# Mutating a minibinder against a Pseudomonadota thioesterase

The target was a thioesterase from Pseudomonadota: MINKPMVLHRTCVKPDWIDYNGHMNVAYYVMIGDQATDSFFKYLGMGAAYIKKENRSNFALDMRVIFLRELLEGDPVVVNTQLLDYDTKRLHFLHYIDHESKNFTACLNESVGIHVNIDERETSKFSDEILRRIESLAEVHSKIPRPKQIMRQMGLR

The starting minibinder was: GIEITVRMSGGGVRVVGTDPIVVDVLRRNPEAGKLFGEPLIDEMERLVNQLVDKVEDPFFKSVLKNIAKVLRAMYRIHNRFFN

Computed backbone of the complex, before any changes:
Amino acid sequence: MINKPMVLHRTCVKPDWIDYNGHMNVAYYVMIGDQATDSFFKYLGMGAAYIKKENRSNFALDMRVIFLRELLEGDPVVVNTQLLDYDTKRLHFLHYIDHESKNFTACLNESVGIHVNIDERETSKFSDEILRRIESLAEVHSKIPRPKQIMRQMGLR
Amino acid sequence: GIEITVRMSGGGVRVVGTDPIVVDVLRRNPEAGKLFGEPLIDEMERLVNQLVDKVEDPFFKSVLKNIAKVLRAMYRIHNRFFN
């Protein structure tokens, strides 16, 4: 692993995301973050196959969306993901929704998710295997500076 | 920038401006923080519409004008566990 956020999702601003006034519908900034969250959970071993097999999933507890700069139709988008903190049941992570070629951050998505047993409707600890993956990533990502916009408290501590 | 937060722990939604020129009316109207769901979205639209003309940045103005779309998207993601 390297000491920078992971690229787990890429897309571009689609024509059908543009509203009547020629602006990107702002809900799609939220959707891009959600898609990146799905990719992040899959990377940690908690994707769709895991959900179906283990009856476990990660659900959103908190989400902070920070709008910084507009994306336009056709813009290339890369999402960089940084693990900020974790415990035995929860993940705190950050998505940088960046314009890939102009190299600016359009939107930040900071999220806290919680691992649950779906049928029991109860919180569930990560398995030892998954927790080991989280711990390994956290060691690398703890060395990455956080952007100033998220220095305010929204974490597990 | 424009920050929008949804929290499970009783806070509902918070909207803050991080731009020095943007006035954060929601910090001055604490009764809005006691609402949740569609009633909160309706109240946020009402409050933001009172102030959106004071925002000069076209993108931030567009985000504020469309606050309900953002909040519904965030609530949909937050509430998937109950669906």

All structures and binding changes described here were computed predictions, not experimental observations.

## Helix 2 and the loop after it

Owing to the binder mutations phenylalanine 59 to leucine, lysine 69 to arginine, methionine 74 to glutamate and arginine 80 to phenylalanine, the complex was predicted to weaken greatly relative to the starting design, which remained the reference. No reliable pose emerged. Binder Phe59 had rested against target Tyr29 and Phe67 through Glu70, and binder Met74 against target Val30, Met63 and Val65. Putting a charge on that second, greasy patch was plausibly costly, as was removing Arg80 from its salt bridge with target Asp34.

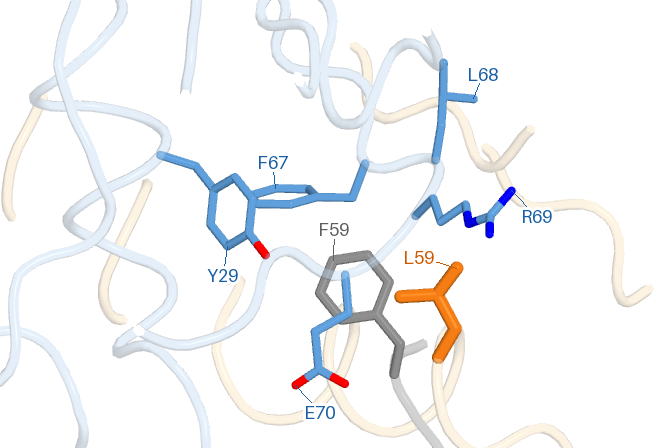
Phenylalanine 59 to leucine, overlaid on the earlier pose near target Tyr29 and Phe67, with the old side chain gray, the new one orange and target residues blue. These views use one predicted model apiece and draw its polar contacts as dashes; only those that persist from model to model count as bonds in the text.

For leucine 26 to methionine, methionine 74 to isoleucine and histidine 78 to phenylalanine, the predicted verdict was stabilizing, and this variant became the reference. Ile74 kept the same hydrophobic partners. His78 had touched target Leu61 and hydrogen bonded to its backbone, whereas Phe78 lay along target Ala60 through Met63. That broader nonpolar cover may have outweighed the lost hydrogen bond, although no mutation was tested alone. Met26 made no consistent contact.

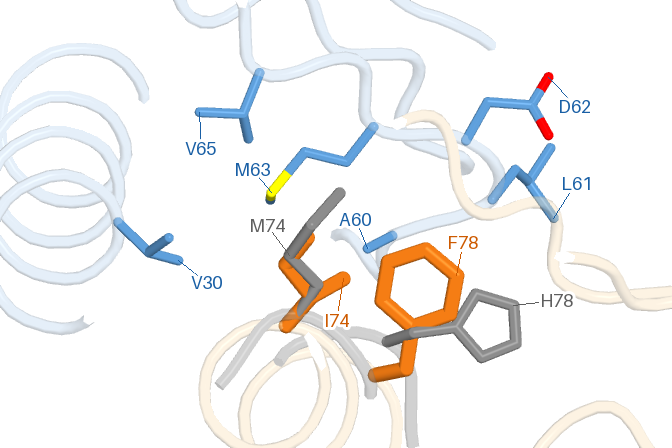
Histidine 78 to phenylalanine and methionine 74 to isoleucine, with target Val30, Ala60 through Met63, and Val65.

The variant with isoleucine 4 to glutamine, phenylalanine 59 to tyrosine, phenylalanine 81 to methionine and phenylalanine 82 to tyrosine was predicted to be far looser than the reference. It could not be placed with confidence. The backbone of binder Ile4 had paired with target Val65. Glutamine can make the same backbone bonds but favors a strand less, which may have contributed.

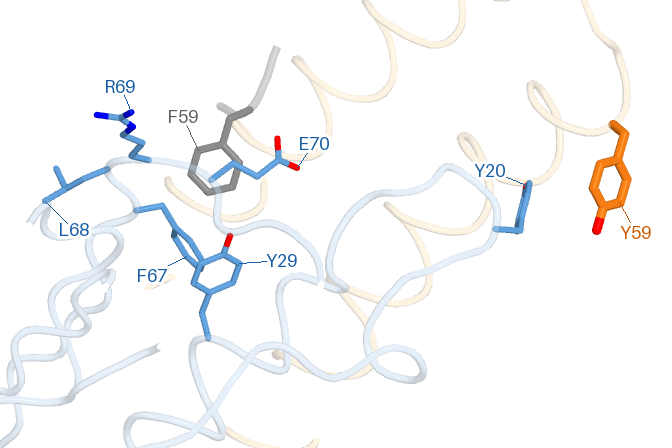
Phenylalanine 59 to tyrosine, overlaid on the earlier pose near target Tyr20, Tyr29 and Phe67 through Glu70.

In the model, alanine 73 to asparagine, phenylalanine 81 to isoleucine and phenylalanine 82 to tyrosine appeared to leave the binder worse at binding. Asn73 hydrogen bonded to the backbone of target Ala27, Ile81 touched target Ser57, Phe59 and Ile118, and Tyr82 reached a patch including target Thr37, Phe41 and Asn58. These gains did not explain the loss, a reminder that a wider footprint need not be a more favorable one.

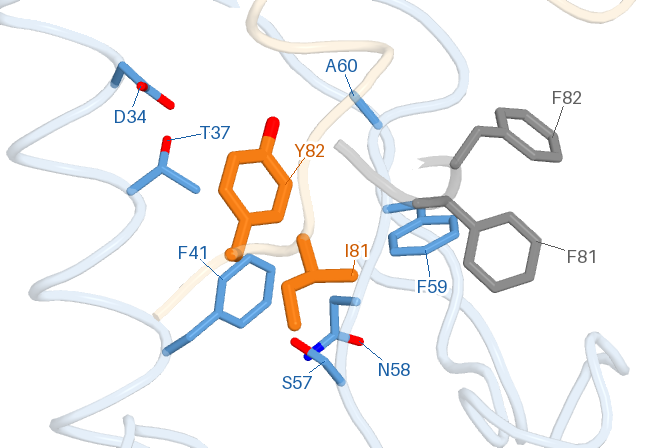
Phenylalanine 82 to tyrosine and phenylalanine 81 to isoleucine, with target Thr37, Phe41 and Ser57 through Ala60.

## The strand pairing and its flanks

With isoleucine 2 to phenylalanine, arginine 7 to histidine and valine 70 to serine, the binder was predicted to associate less readily than the reference. Its first strand slipped by two residues, so that Ile4 replaced position 2 opposite target Phe67. His7 offered target Asp62 a hydrogen bond in place of a salt bridge, and binder Glu3 lost its bridge to target Arg64. Small, polar Ser70 also gave up valine's packing against target Val26 and Phe67.

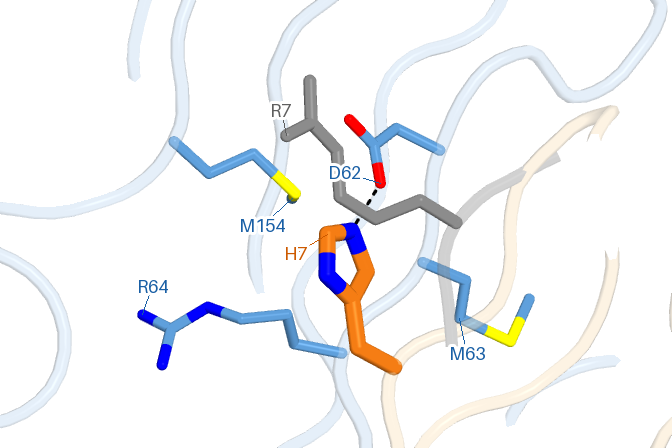
Arginine 7 to histidine, with target Asp62, Met63, Arg64 and Met154.

After glutamate 3 to aspartate, arginine 7 to serine and phenylalanine 81 to leucine, the modelled complex held about as well as before, and the reference stayed. Asp3 preserved the salt bridge to target Arg64, Ser7 hydrogen bonded to target Asp62, and Leu81 touched target Ser57 and Phe59. Each replacement still suited its partner, and the salt bridge from position 7 seemed dispensable here.

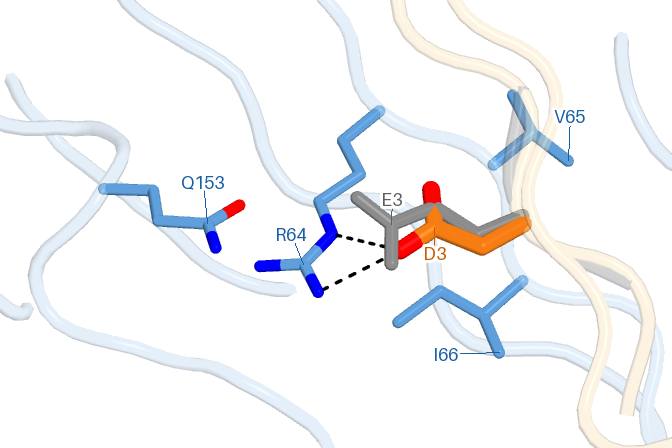
Glutamate 3 to aspartate, with target Arg64, Val65, Ile66 and Gln153.

For isoleucine 2 to valine, glutamate 3 to valine, alanine 73 to leucine and arginine 80 to tyrosine, the computed verdict was destabilizing. Val2 kept the backbone pairing, and Leu73 extended to target Met31. However, Val3 could not form the salt bridge to target Arg64, and Tyr80 let go of target Asp34. The extra nonpolar contact probably did not repay the loss of those charge pairs.

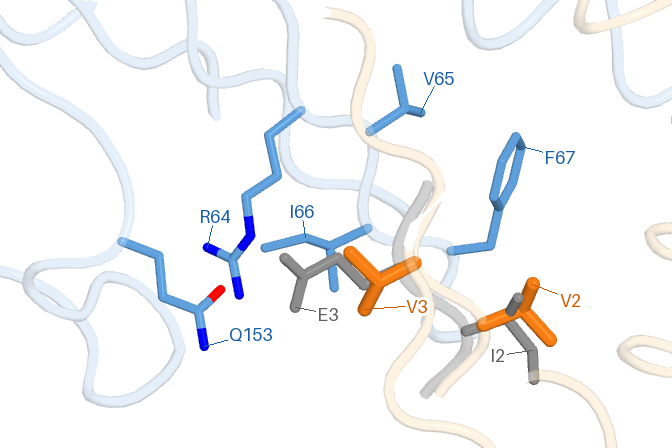
Glutamate 3 to valine and isoleucine 2 to valine, with target Arg64 through Phe67 and Gln153.

Combining isoleucine 4 to glutamine, phenylalanine 59 to alanine and phenylalanine 81 to glutamate gave a binder expected to be much looser than the reference. Without a dependable pose, only the old contacts offered clues. Alanine was presumably too small to replace the ring beside target Tyr29 and Phe67, while glutamate put a charge where binder Phe81 had met target Phe59.

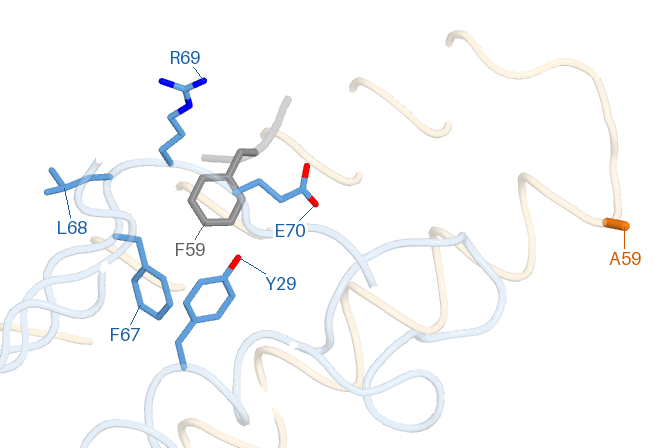
Phenylalanine 59 to alanine, overlaid on the earlier pose near target Tyr29 and Phe67 through Glu70.

In the model, glycine 1 to alanine, isoleucine 4 to arginine, arginine 76 to threonine and isoleucine 77 to leucine appeared to make binding far worse. The pose became uncertain even though binder Phe59 was intact. Gly1 and Arg76 had scarcely engaged the target, so the likelier causes were a charge in the pairing strand or the altered branching at position 77, which had sat against target Asp34 and Met63.

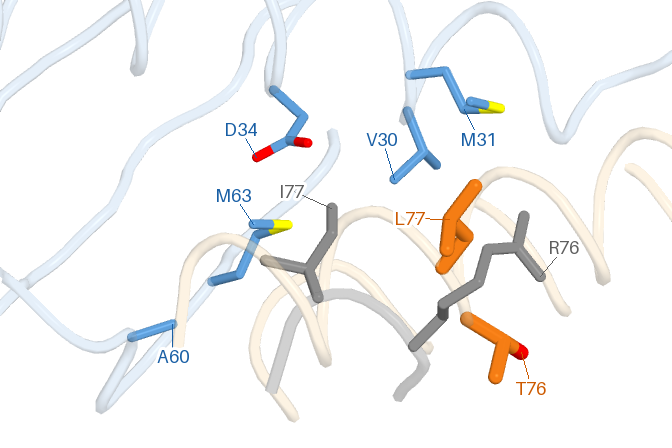
Isoleucine 77 to leucine and arginine 76 to threonine, overlaid on the earlier pose near target Val30, Asp34 and Met63.

Carrying isoleucine 4 to lysine, arginine 7 to lysine, phenylalanine 59 to asparagine and phenylalanine 82 to histidine, the binder was predicted to associate far less readily. Again, no trustworthy complex resulted. Lys7 retained a charge suited to target Asp62, and Phe82 had only grazed target Arg121. Suspicion therefore fell on positions 4 and 59, where polar side chains replaced hydrophobic ones.

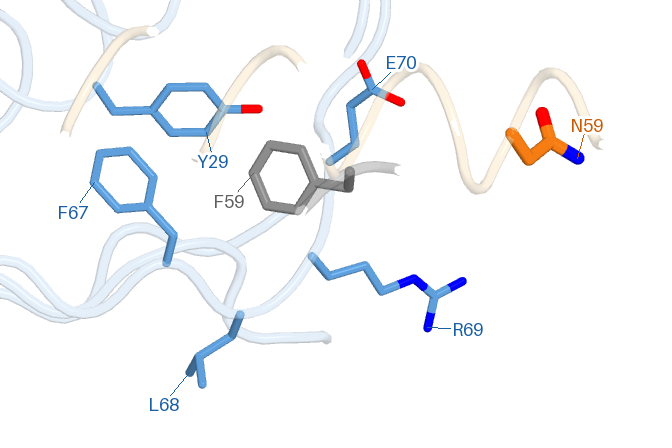
Phenylalanine 59 to asparagine, overlaid on the earlier pose near target Tyr29 and Phe67 through Glu70.

## The aromatic residues at either end of helix 2

Owing to phenylalanine 59 to tyrosine, phenylalanine 60 to tryptophan and phenylalanine 81 to arginine, the predicted complex weakened. Trp60 covered target Phe67 as well as Leu68, but Tyr59 traded target Tyr29, Phe67 and Leu68 for Val26. Arg81 lost contact with target Phe59. Keeping an aromatic ring at binder position 59 was thus not enough to preserve its seating in this combination.

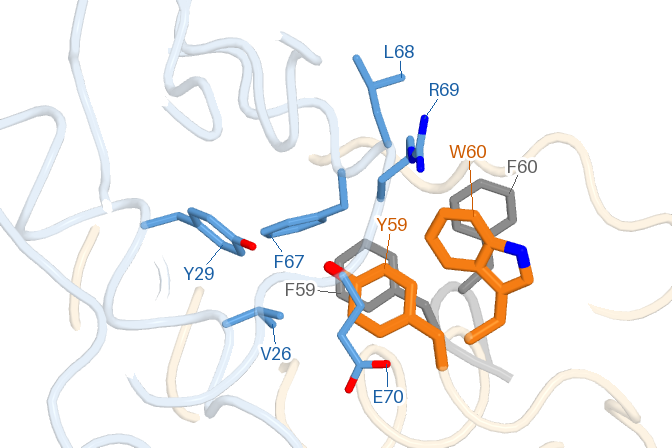
Phenylalanine 59 to tyrosine and phenylalanine 60 to tryptophan, with target Val26, Tyr29 and Phe67 through Glu70.

For arginine 7 to lysine, phenylalanine 60 to aspartate, isoleucine 77 to serine and phenylalanine 81 to tyrosine, the predicted verdict was neutral, leaving the reference unchanged. Asp60 lost the packing against target Leu68, and binder Arg80 lost its salt bridge. Meanwhile, Lys7 still paired with target Asp62, Ser77 hydrogen bonded to target Asp34, and Tyr81 touched target Ser57 and Phe59. Binder Phe82 also gained target Thr37 and Phe41, so gains and losses may have cancelled.

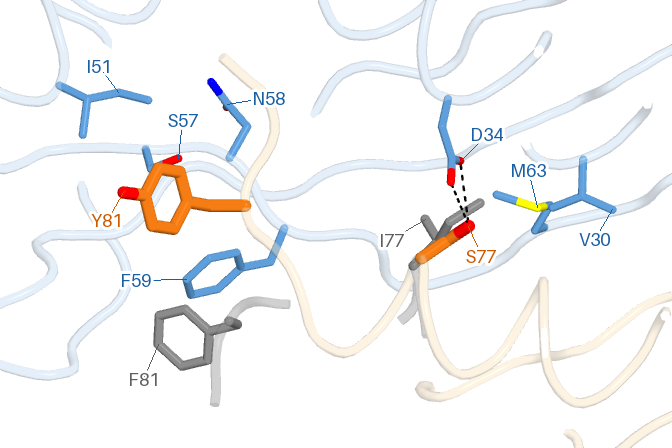
Phenylalanine 81 to tyrosine and isoleucine 77 to serine, with target Asp34, Ser57, Phe59 and Met63.

The variant with valine 6 to threonine, phenylalanine 59 to valine, phenylalanine 81 to isoleucine and phenylalanine 82 to threonine was computed to be far looser than the reference. Its placement was unresolved. Threonine could in principle have kept the backbone bond to target Met63, so removing large rings from both ends of the helix seemed the more probable cause.

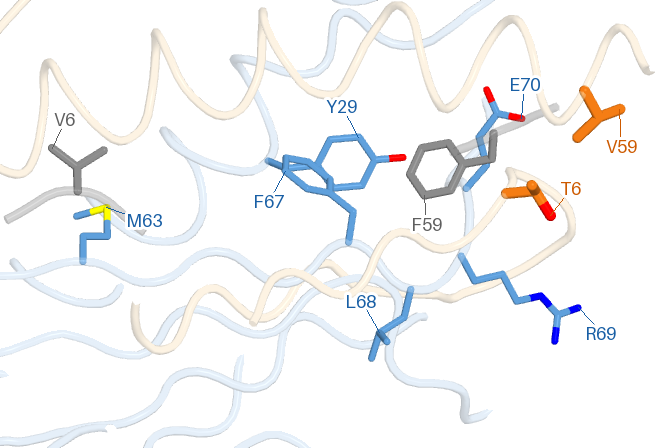
Phenylalanine 59 to valine and valine 6 to threonine, overlaid on the earlier pose near target Tyr29, Met63 and Phe67.

In the model, isoleucine 2 to valine, phenylalanine 60 to lysine and lysine 69 to tyrosine appeared to leave a poorer binder. Val2 stayed paired with target Phe67 and Tyr69 remained peripheral, while Lys60 lost target Leu68 and binder Ala73 lost target Ala27. Since aspartate at position 60 had been tolerated in other company, the missing ring was at best a partial explanation.

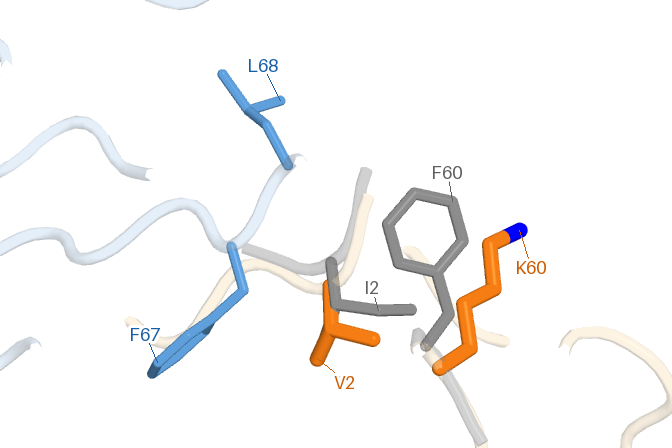
Isoleucine 2 to valine and phenylalanine 60 to lysine, with target Phe67 and Leu68.

## The target strand and the middle of helix 2

With proline 20 to glutamate, isoleucine 21 to alanine, valine 23 to threonine and aspartate 24 to leucine, the binder was predicted to associate far more readily, and this variant became the reference. None of these positions had made steady contact before, but the pose changed and the binder's third strand took over from its first. Binder Val22, Leu24 and Met26 now made backbone hydrogen bonds with target Phe67, Val65 and Met63, respectively.

Thr23 lay against target Arg64 and Ile66, and Leu24 against target Phe67, while Glu20 and Ala21 only brushed the surface. Leucine suits both a strand and an aromatic neighbor better than aspartate does, and removing proline may have freed the preceding loop. Still, the gain belonged to the mutations as a group.

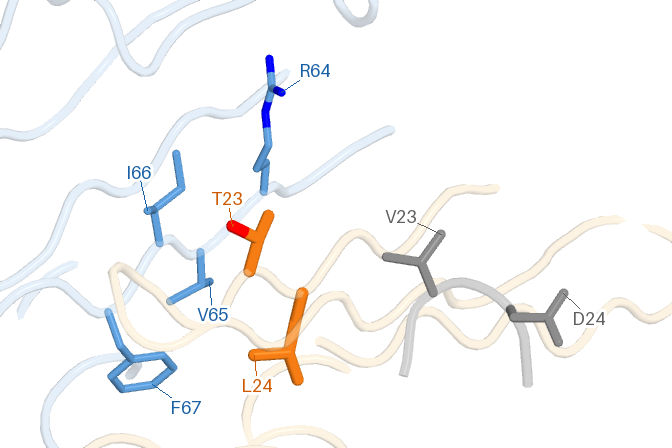
Aspartate 24 to leucine and valine 23 to threonine, with the old binder overlaid on the new pose beside target Arg64 through Phe67.

Owing to serine 9 to proline, serine 62 to arginine and valine 70 to isoleucine, the complex was predicted to weaken sharply. Unlike serine, Arg62 reached target His23 and formed a salt bridge with target Glu70. Ile70 kept target Val26 and Phe67, and position 9 stayed off the interface. Binder Arg28 lost a hydrogen bond to the backbone of target Ala60, and Ile74 lost target Val65, but these changes hardly explained so large a drop.

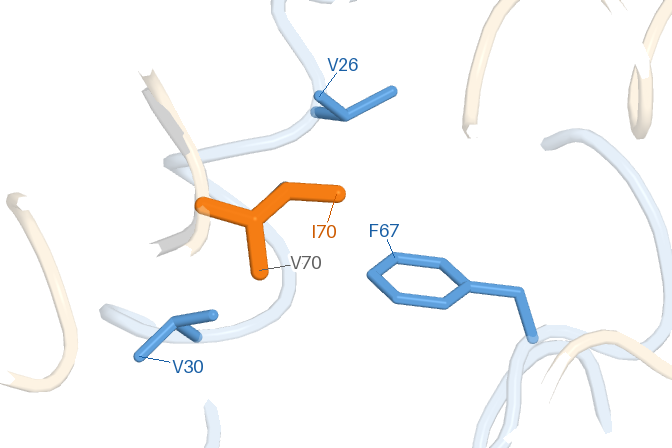
Valine 70 to isoleucine, with target Val26, Val30 and Phe67.

For serine 62 to arginine, asparagine 66 to glycine and valine 70 to isoleucine, the computed verdict was neutral, and the reference stood. Arg62 and Ile70 made the same contacts as in the previous variant, and Gly66, like asparagine, only skimmed target Val26. The comparison pointed to Pro9 as the earlier problem, perhaps through backbone strain, although compensation by Gly66 could not be excluded.

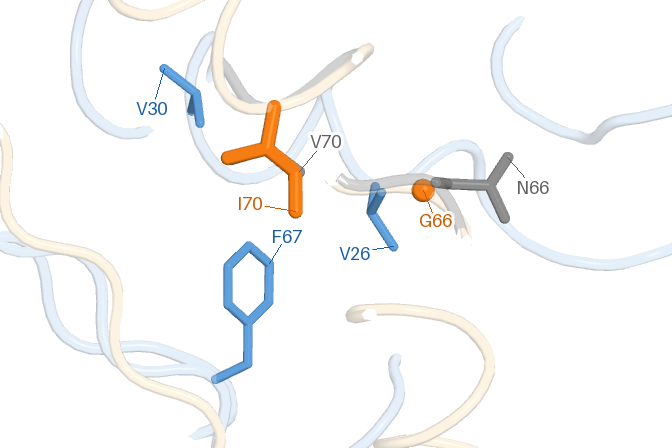
Valine 70 to isoleucine and asparagine 66 to glycine, with target Val26, Val30 and Phe67.

## The whole interface

The best design combined Met26, Ile74 and Phe78 with Glu20, Ala21, Thr23 and Leu24, and was predicted to bind far better than the start, with a confidently modelled interface.

Its sequence was: GIEITVRMSGGGVRVVGTDEAVTLVMRRNPEAGKLFGEPLIDEMERLVNQLVDKVEDPFFKSVLKNIAKVLRAIYRIFNRFFN

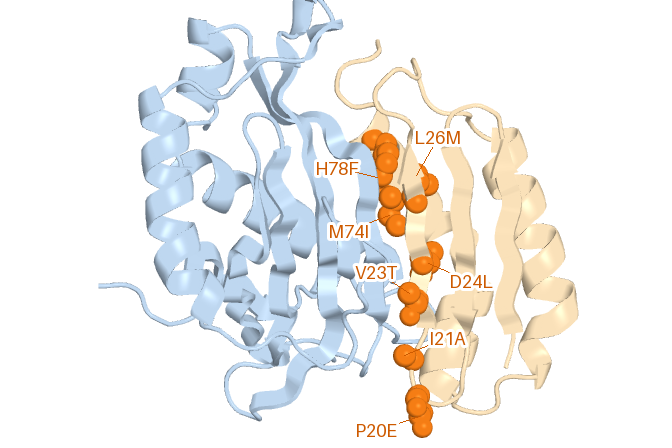
The final complex, with the target pale blue, the binder pale orange and side chains that differ from the start as orange spheres.

The predictions favored a binder strand paired with the target backbone from Leu61 to Phe67. Binder residues 22 to 28 did this best, with nonpolar Val22 and Leu24 against target Phe67 and positive Arg27 opposite target Asp62.

Alongside it, they favored a hydrophobic helix face: binder Phe59 against target Tyr29 and Phe67, aliphatic Val63 and Val70 against target Phe67, small Ala73 by target Ala27, Ile74 on target Val30, Met63 and Val65, and aromatic Phe78 along target Ala60 through Met63. Binder Arg80 supplied a countercharge for target Asp34, and position 81 accepted phenylalanine, leucine or tyrosine against target Phe59.

They disfavored every variant that replaced binder Phe59 or enlarged Ala73, as well as those with a charge at 74 or 81, proline at 9, or a polar residue at 4 while the first strand did the pairing. Because these mutations always came in groups, each was a suspect to avoid rather than a proven cause.